Client: How can a nanobody grip a helical surface where greasy aromatic rings lie beside charged glutamates and lysines? Covering rings is generally favorable, but taking water away from charges has a cost. The target is a carboxymuconolactone decarboxylase-like domain-containing protein from Limosilactobacillus fermentum.

Target sequence: MRDRSFLTVTALITKGAFEQLPYHMQTAKANGITKEEIAEMITQLAFYVGWPNAWSAFNIAKEVWGD

Starting nanobody: QVQLVESGGALVQPGGSLRLSCAASGFTDPIIEVRWYRQAPGKEREWVAGMNFVMDVESYEDSVKGRFTISRDDARNTVYLQMNSLKPEDTAVYYCNVISLREYWGQGTQVTVSS

The predicted pose of the binder on its target:
Amino acid sequence: MRDRSFLTVTALITKGAFEQLPYHMQTAKANGITKEEIAEMITQLAFYVGWPNAWSAFNIAKEVWGD
Amino acid sequence: QVQLVESGGALVQPGGSLRLSCAASGFTDPIIEVRWYRQAPGKEREWVAGMNFVMDVESYEDSVKGRFTISRDDARNTVYLQMNSLKPEDTAVYYCNVISLREYWGQGTQVTVSS
């Protein structure tokens, strides 16, 4: 469950599929992926998917994991 | 030009405390994350702690949880690693690692905990 969520979110960020990303991030959170884990994942992905996609992903993650 | 200056490494007795500093200058892009790594003689470099500036979250390696605290001073563009209850196993060169649009490494600062 957690591993599938990591894979799904990674694929969506890579594709730039940001309409679908919030739902899958909510599922990832429900499956136990933490704010620290998603933060590190997006930070690492930025070097491969580009910073524009990474920034979009950060913005969505901030809403999903909240303050 | 980008510079990372680590400081605070010293020789301390077991149970002692140290505060390491990583002073960042010359960055024109946002700092995304700052990490601390350490490397003991004959061992691989290992991650110790990190602070993600975008998500505002800290994380720690299990063996240092409760003893080490990462913090920042935005006015001075500096990140700290407060190390309490130091053990001989904490002896290592400690490296500051900064993620902006690129990855940057400091030169390291030696921490020695005498047995």
């Amino acid at each position: 469950m957690r591993d599938r969520s990591f894979l799904t979110v990674t694929a969506l960020i890579t594709k730039g599929a940001f309409e679908q990303l919030p739902y899958h991030m909510q599922t990832a959170k429900a499956n136990g992926i933490t704010k620290e884990e998603i933060a590190e994942m997006i930070t690492q992905l930025a070097f491969y998917v580009g910073w524009p996609n990474a920034w979009s992903a950060f913005n969505i993650a901030k809403e999903v994991w909240g303050d | 030009q980008v510079q990372l200056v680590e400081s605070g490494g010293a020789l301390v007795q077991p149970g002692g405390s140290l505060r390491l500093s990583c002073a960042a200058s010359g960055f024109t892009d946002p700092i995304i994350e700052v990490r601390w790594y350490r490397q003991a003689p004959g061992k691989e470099r290992e991650w110790v702690a990190g602070m993600n500036f975008v998500m505002d979250v800290e994380s720690y390696e299990d063996s240092v949880k409760g003893r080490f605290t990462i913090s920042r001073d935005d006015a001075r563009n500096t990140v700290y690693l407060q190390m309490n209850s130091l053990k001989p196993e904490d002896t290592a060169v400690y490296y500051c690692n900064v993620i902006s649009l690129r990855e940057y490494w400091g030169q390291g600062t030696q921490v020695t905990v005498s047995s």

Consultant: Every structure and binding outcome here is computed rather than measured. Numbering runs sequentially along each chain, with no antibody scheme.

In the binder's CDR1 loop, I32 rests against target W51, W55 and F58, while binder E33 and R35 lie near target E40. In CDR2, binder N52, V54, M55, V57 and S59 span the surface from the target's rings to its E36. In CDR3, binder I99 covers target T43, F47 and W51, and binder L101 also meets that tryptophan. Each mutant is compared with the parent, meaning the best design so far.

Client: Take N52L, V54M and R102F. Binder N52 touches target A39 and hydrogen-bonds to target T43, V54 lies against target W55 and F58, and R102 grazes target F47. Do these mutations impair predicted binding?

Consultant: Yes, predicted binding is severely impaired. The mutant has no reliable placement on the target. Leucine cannot make asparagine's hydrogen bond, which may matter, but the three effects cannot be separated.

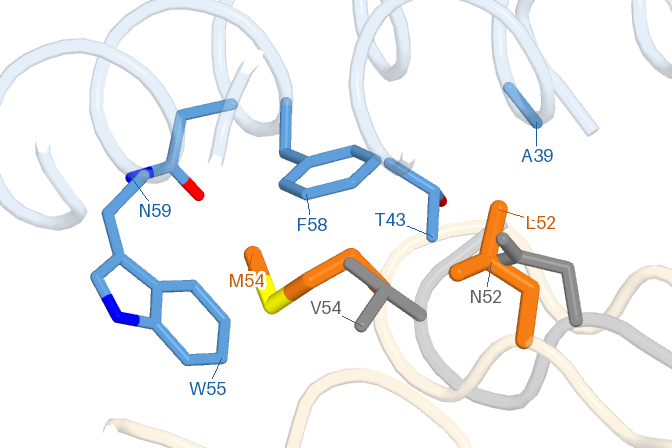
V54M and N52L near target A39, T43, W55 and F58, with old side chains gray, new ones orange and target residues blue. Here and below, any dashes link polar atoms that lie close in one sampled model; the description keeps to bonds found in a majority of the models.

Client: What is the expected effect of R35T, N52D and S59R? Binder R35 forms a salt bridge with target E40, N52 bonds to target T43, and S59 meets target E36.

Consultant: They are expected to diminish binding greatly. No dependable complex emerges. Removing a positive partner for target E40 while adding an acid nearby plausibly creates repulsion.

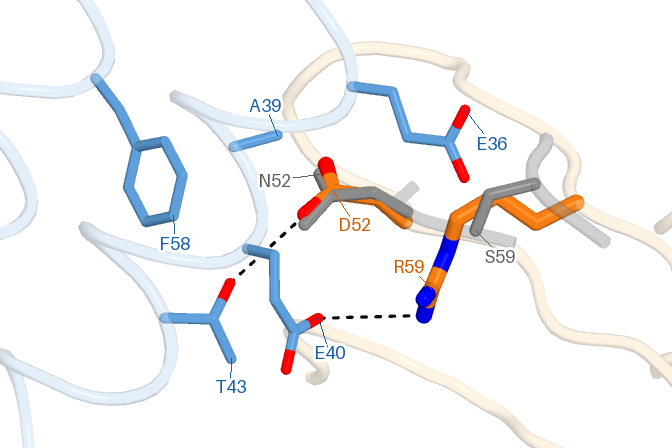
N52D and S59R near target E36, A39, E40 and T43.

Client: N52I alone replaces the binder's contact with target A39 and T43. Does this mutant outperform the parent?

Consultant: No, it is predicted to underperform badly. Isoleucine touches target A39 and F58, but the hydrogen bond is gone. Binder V57 gains target A39, while binder S59 and I99 lose their packing against target E36 and T43, respectively. Extra grease apparently cannot replace a polar partner for the threonine hydroxyl.

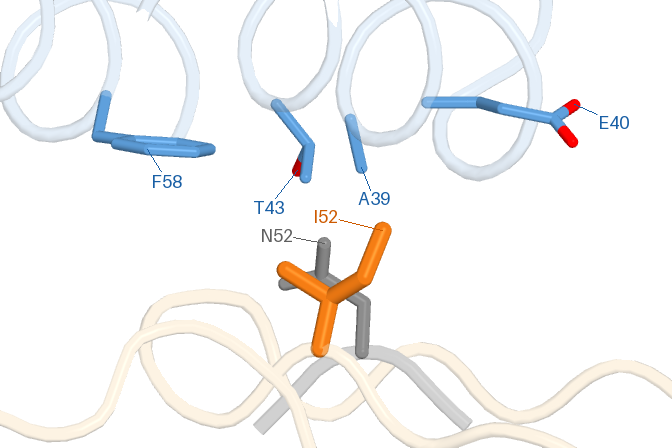
N52I among target A39, E40, T43 and F58.

Client: Is binding preserved, improved or reduced by R35G, V54I and E103D? Binder R35 pairs with target E40, V54 meets target W55 and F58, and E103 skims target F47.

Consultant: Reduced, in the prediction. Binder I54 and D103 keep their predecessors' contacts, but G35 has no stable partner. Binder E33 gains target T43, and S59 slips from target E36. The lost salt bridge is the likeliest cause, though it is not isolated.

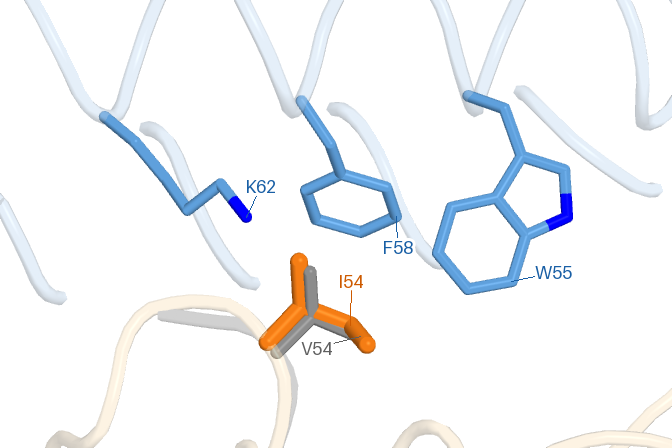
V54I beside target W55, F58 and K62.

Client: Binder L101 in CDR3 leans on target W51. With L101R, is modelled binding tightened or loosened?

Consultant: Tightened, by the look of the model, so this mutant becomes the parent. Arginine only brushes target F47 and W51, and those contacts do not explain the gain. A positive charge might suit a site bearing glutamates, but no new salt bridge appears.

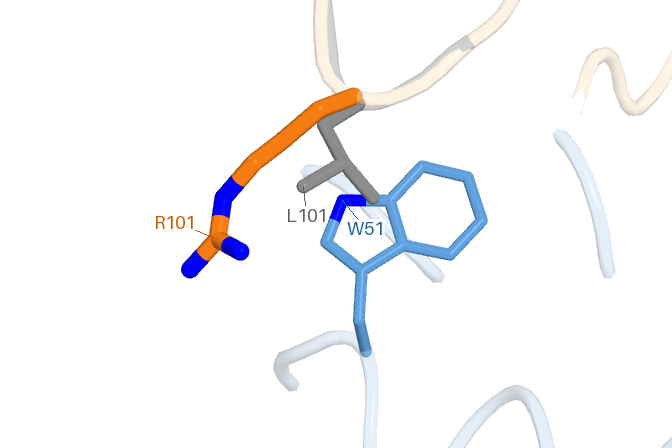
L101R beside target W51.

Client: R101G removes that arginine, which lightly touches target F47 and W51. Does the mutant lose or gain predicted affinity?

Consultant: It loses predicted affinity, so arginine stays. Glycine grazes the same rings. Perhaps the missing charge or a floppier CDR3 is responsible, since a flexible loop costs more to hold still.

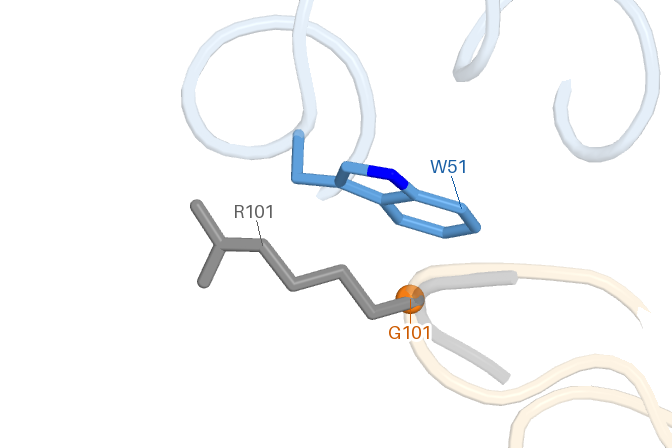
R101G beside target W51.

Client: Do E33L, N52K and D56E impair binding? Binder E33 sits near the like charge of target E40, N52 bonds to target T43, and D56 just reaches target K35.

Consultant: Yes, binding is predicted to suffer heavily, and the mutant's position is uncertain. Any relief of repulsion seems outweighed, possibly by forcing a long, charged lysine into asparagine's place.

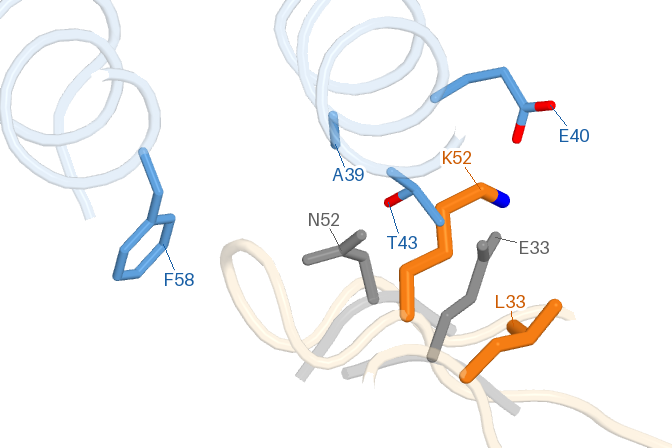
N52K and E33L near target A39, E40, T43 and F58.

Client: What should I expect from V54M, V57Y and E58R in CDR2? In this parent, V54 contacts target W55 and F58, V57 contacts target K35 and E36, and E58 grazes target E36.

Consultant: Expect sharply diminished binding. Binder M54 keeps both rings, Y57 lies against target E36 and A39, and R58 finds no lasting contact. Binder N52 loses its packing with target A39, suggesting that the bulkier side chains displace the loop.

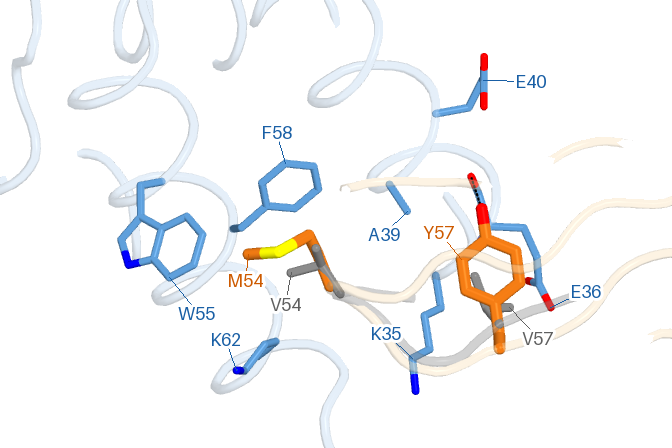
V54M and V57Y near target K35, E36, A39, W55 and F58.

Client: Does a mutant with I32V, V57T and S59V outperform the parent? Binder I32 touches target W51, W55 and F58, V57 meets target K35 and E36, and S59 now only skims target E36.

Consultant: Yes, it is predicted to outperform, and all three mutations join L101R in the parent. Binder V32 and T57 keep the same partners, while V59 settles against target E36. Binder E33 also gains packing with target T43, and I99 with target W51. A smaller residue at 32 may let its neighbors approach, and threonine may suit the charged edge, but no single mutation can take the credit.

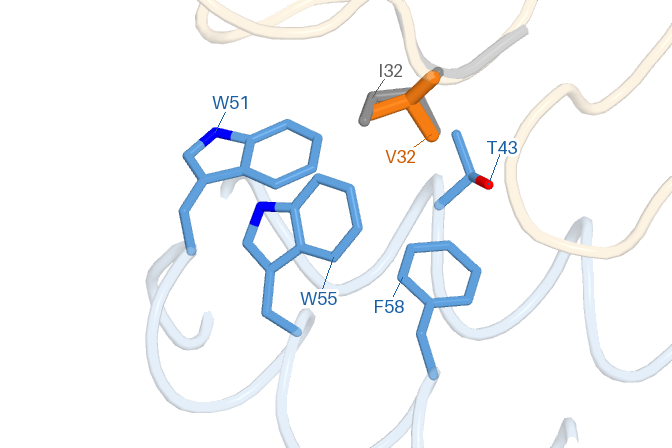
I32V among target T43, W51, W55 and F58.

Client: Consider M55D, S100W and R101F. Binder M55 nestles among target K35, A39, F58, A61 and K62, with a backbone hydrogen bond to that K35. Binder S100 grazes target F47 and W51, and R101 now has a backbone hydrogen bond to target W51. Is binding preserved, improved or reduced?

Consultant: Greatly reduced, by prediction, with no trustworthy bound arrangement. Burying aspartate where methionine fits is probably costly, although the two new CDR3 rings may contribute.

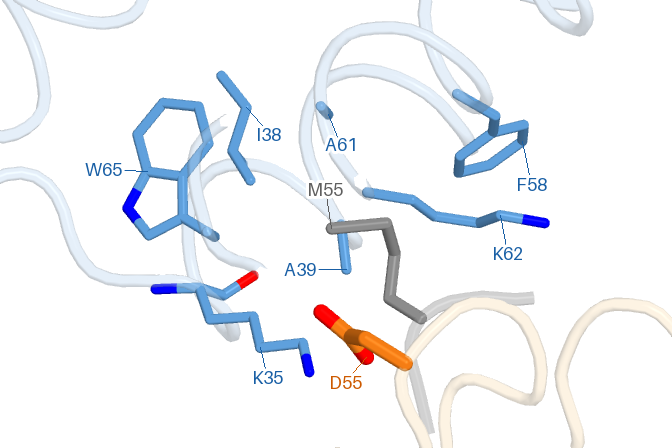
M55D, overlaid on the parent's pose, among target K35, A39, F58, A61 and K62.

Client: With D29S, P30G and S100H, is modelled binding tightened or loosened? In CDR1, D29 has no consistent partner and P30 rests on target W55, while binder S100 skims target F47 and W51.

Consultant: Loosened, judging by the model. Binder S29 remains unengaged, G30 hardly reaches target W55, and H100 brushes target W51. A new hydrogen bond from binder R35 to target Q44 does not compensate. Losing proline's packing and rigidity may hurt, as may the histidine.

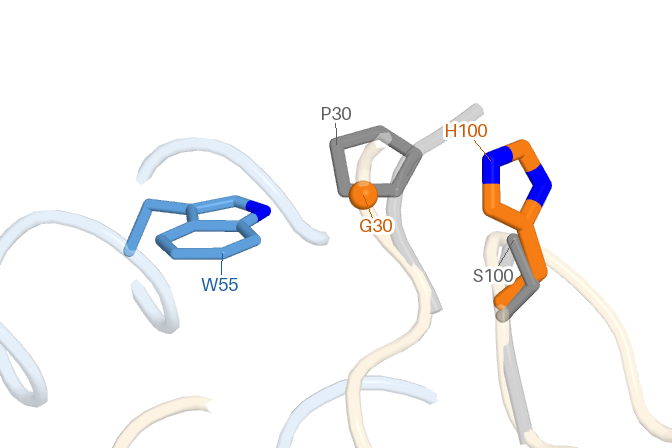
P30G and S100H, shown with target W55.

Client: V54T alone alters the binder's valine against target W55 and F58. Is predicted affinity lost or gained?

Consultant: Predicted affinity is lost. Threonine touches both rings and has nearly the same shape, so polarity is the likely reason. A hydroxyl replaces a methyl group and probably gives up water without finding a good partner.

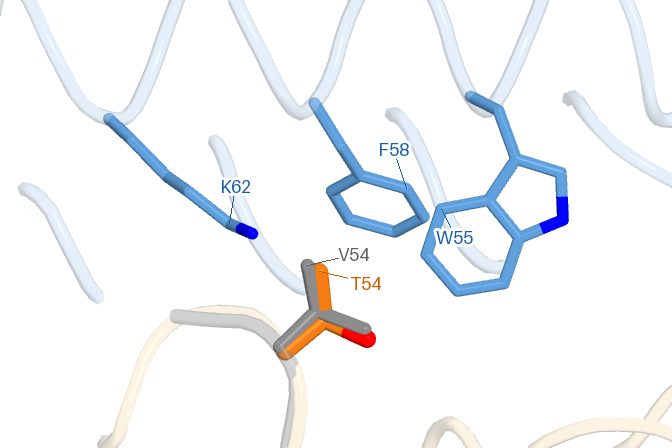
V54T beside target W55, F58 and K62.

Client: Do V54P, E58L and S100D impair binding? Binder V54 covers those same rings, while E58 lightly contacts target E36, and S100 target F47 and W51.

Consultant: Yes, computed binding is impaired. Binder P54 retains both rings, L58 still grazes target E36, D100 skims only target W51, and R101 now presses against that tryptophan. Proline may strain CDR2, but the contacts reveal no clear cause.

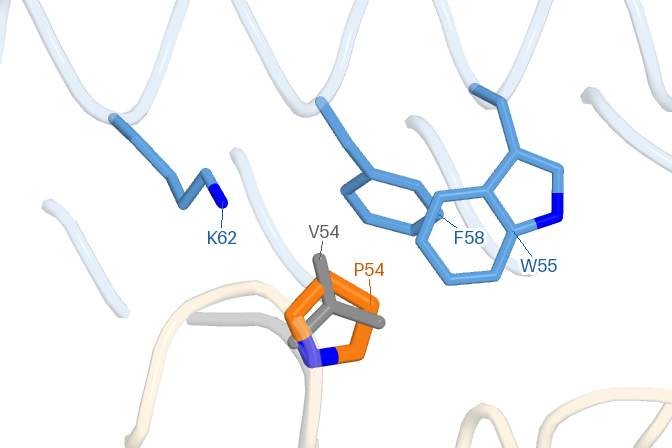
V54P beside target W55, F58 and K62.

Client: What is the expected effect of N52V, V54Q and M55E? These binder positions supply the hydrogen bond to target T43, the cover for target W55, and the packing between target A39, F58 and A61.

Consultant: Binding is expected to fall steeply, and the mutant cannot be placed with confidence. The mutations reverse the loop's chemistry, putting grease at a hydrogen-bonding position and polar groups at greasy ones, which probably spoils the match.

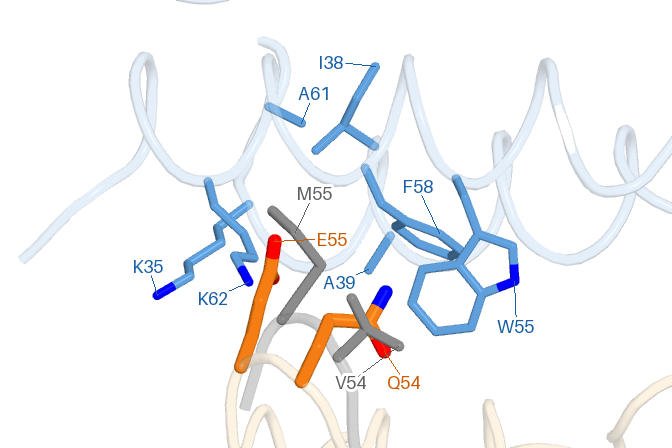
M55E and V54Q, overlaid on the parent's pose, near target K35, A39, W55, F58 and K62.

Client: Binder S100 makes only glancing contact with target F47 and W51. Does S100Q alone outperform the parent?

Consultant: No, it underperforms in the prediction. Glutamine retains just a faint touch on target W51. So small a change in contacts offers little explanation.

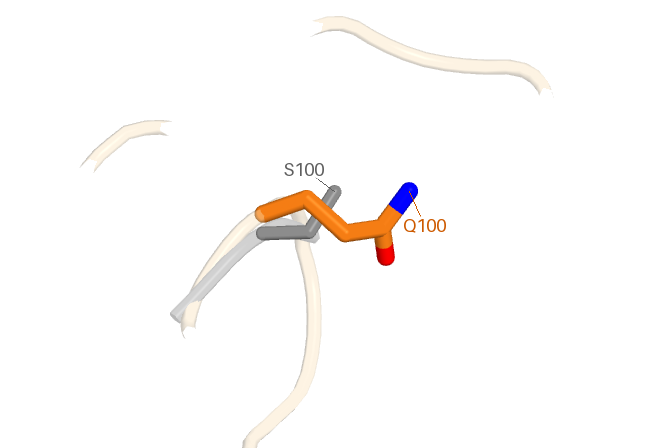
S100Q, with no target residue close enough to be drawn.

Client: S100L puts a hydrophobic residue in place of that serine near target F47 and W51. Is binding preserved, improved or reduced?

Consultant: Predicted binding is reduced by a wide margin. Leucine also just brushes target W51. Since larger polar and greasy residues both do worse, serine's small size may support the shape of CDR3, though the contacts do not show this.

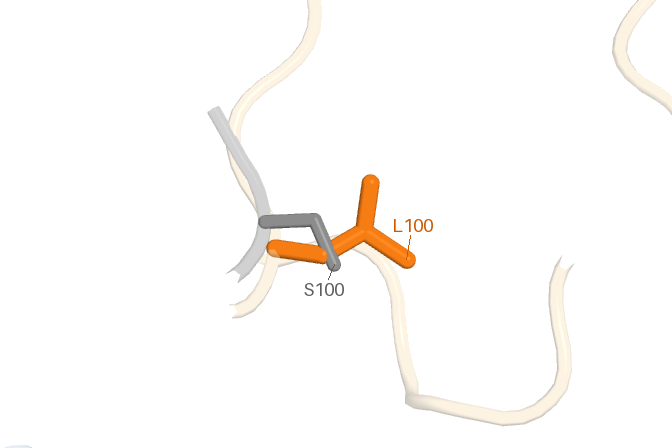
S100L, with no target residue within drawing range.

Client: Binder E103 in CDR3 scarcely reaches target F47. With E103I, is modelled binding tightened or loosened?

Consultant: Seemingly neither in the model, so the parent stays. Isoleucine packs against target F47, and binder V32 gains target T43. However, target W51 loses both its packing with binder I99 and its backbone hydrogen bond with binder R101. The gains and losses may cancel.

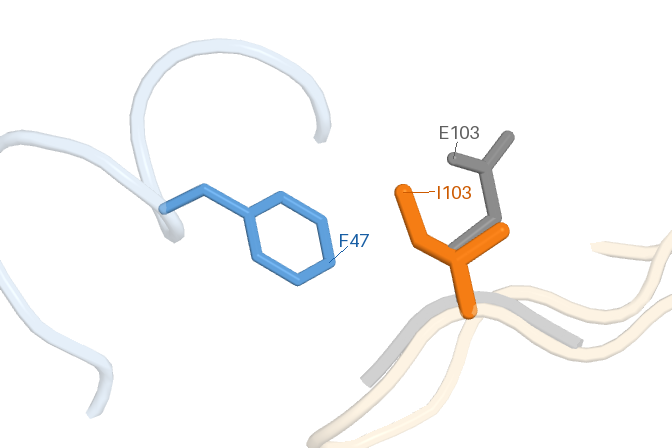
E103I beside target F47.

Client: Does a mutant with N52V, M55I and R101T lose or gain predicted affinity? Binder N52 bonds to target T43, M55 lies among target K35, A39, F58, A61 and K62, and R101 bonds to target W51.

Consultant: It loses a great deal of predicted affinity, with no credible docked position. Valine cannot supply asparagine's hydrogen bond, echoing N52I, and branched isoleucine may fit poorly where flexible methionine lies. Losing the arginine could add to the cost.

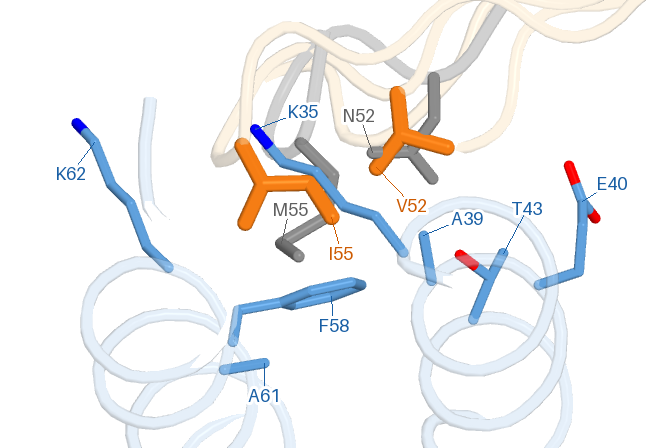
M55I and N52V near target K35, A39, T43, F58 and K62.

Client: Which design comes out best overall?

Consultant: The one carrying I32V, V57T, S59V and L101R. It is predicted to bind far better than the starting nanobody, with a confidently modelled interface.

Final sequence: QVQLVESGGALVQPGGSLRLSCAASGFTDPIVEVRWYRQAPGKEREWVAGMNFVMDTEVYEDSVKGRFTISRDDARNTVYLQMNSLKPEDTAVYYCNVISRREYWGQGTQVTVSS

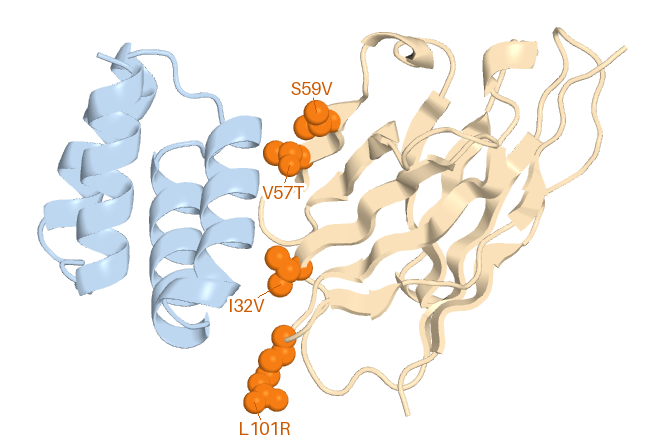
The whole final complex, with the target pale blue, the binder pale orange and side chains that differ from the start as orange spheres.

Client: What does this target want from a binder?

Consultant: The predictions favor compact hydrophobic side chains over the target's F47, W51, W55 and F58, supplied by binder P30, V32, V54 and I99. Binder M55 reaches between target A39, F58 and A61, though its replacements all come with other mutations.

They also favor specific polar partners: binder N52 for target T43 and, less directly supported, binder R35 for target E40. Binder T57 and V59 suit the edge around target E36, at least in combination with V32. In CDR3, they prefer serine at 100 and arginine at 101 despite sparse contacts, while position 103 accepts glutamate or isoleucine.

On the binder, the predictions argue against replacing N52, adding polarity at 54, enlarging S100 or putting glycine at 101. More tentatively, they disfavor acids at 55, extra bulk at 54 and 57 together, and losing P30 or the R35 salt bridge.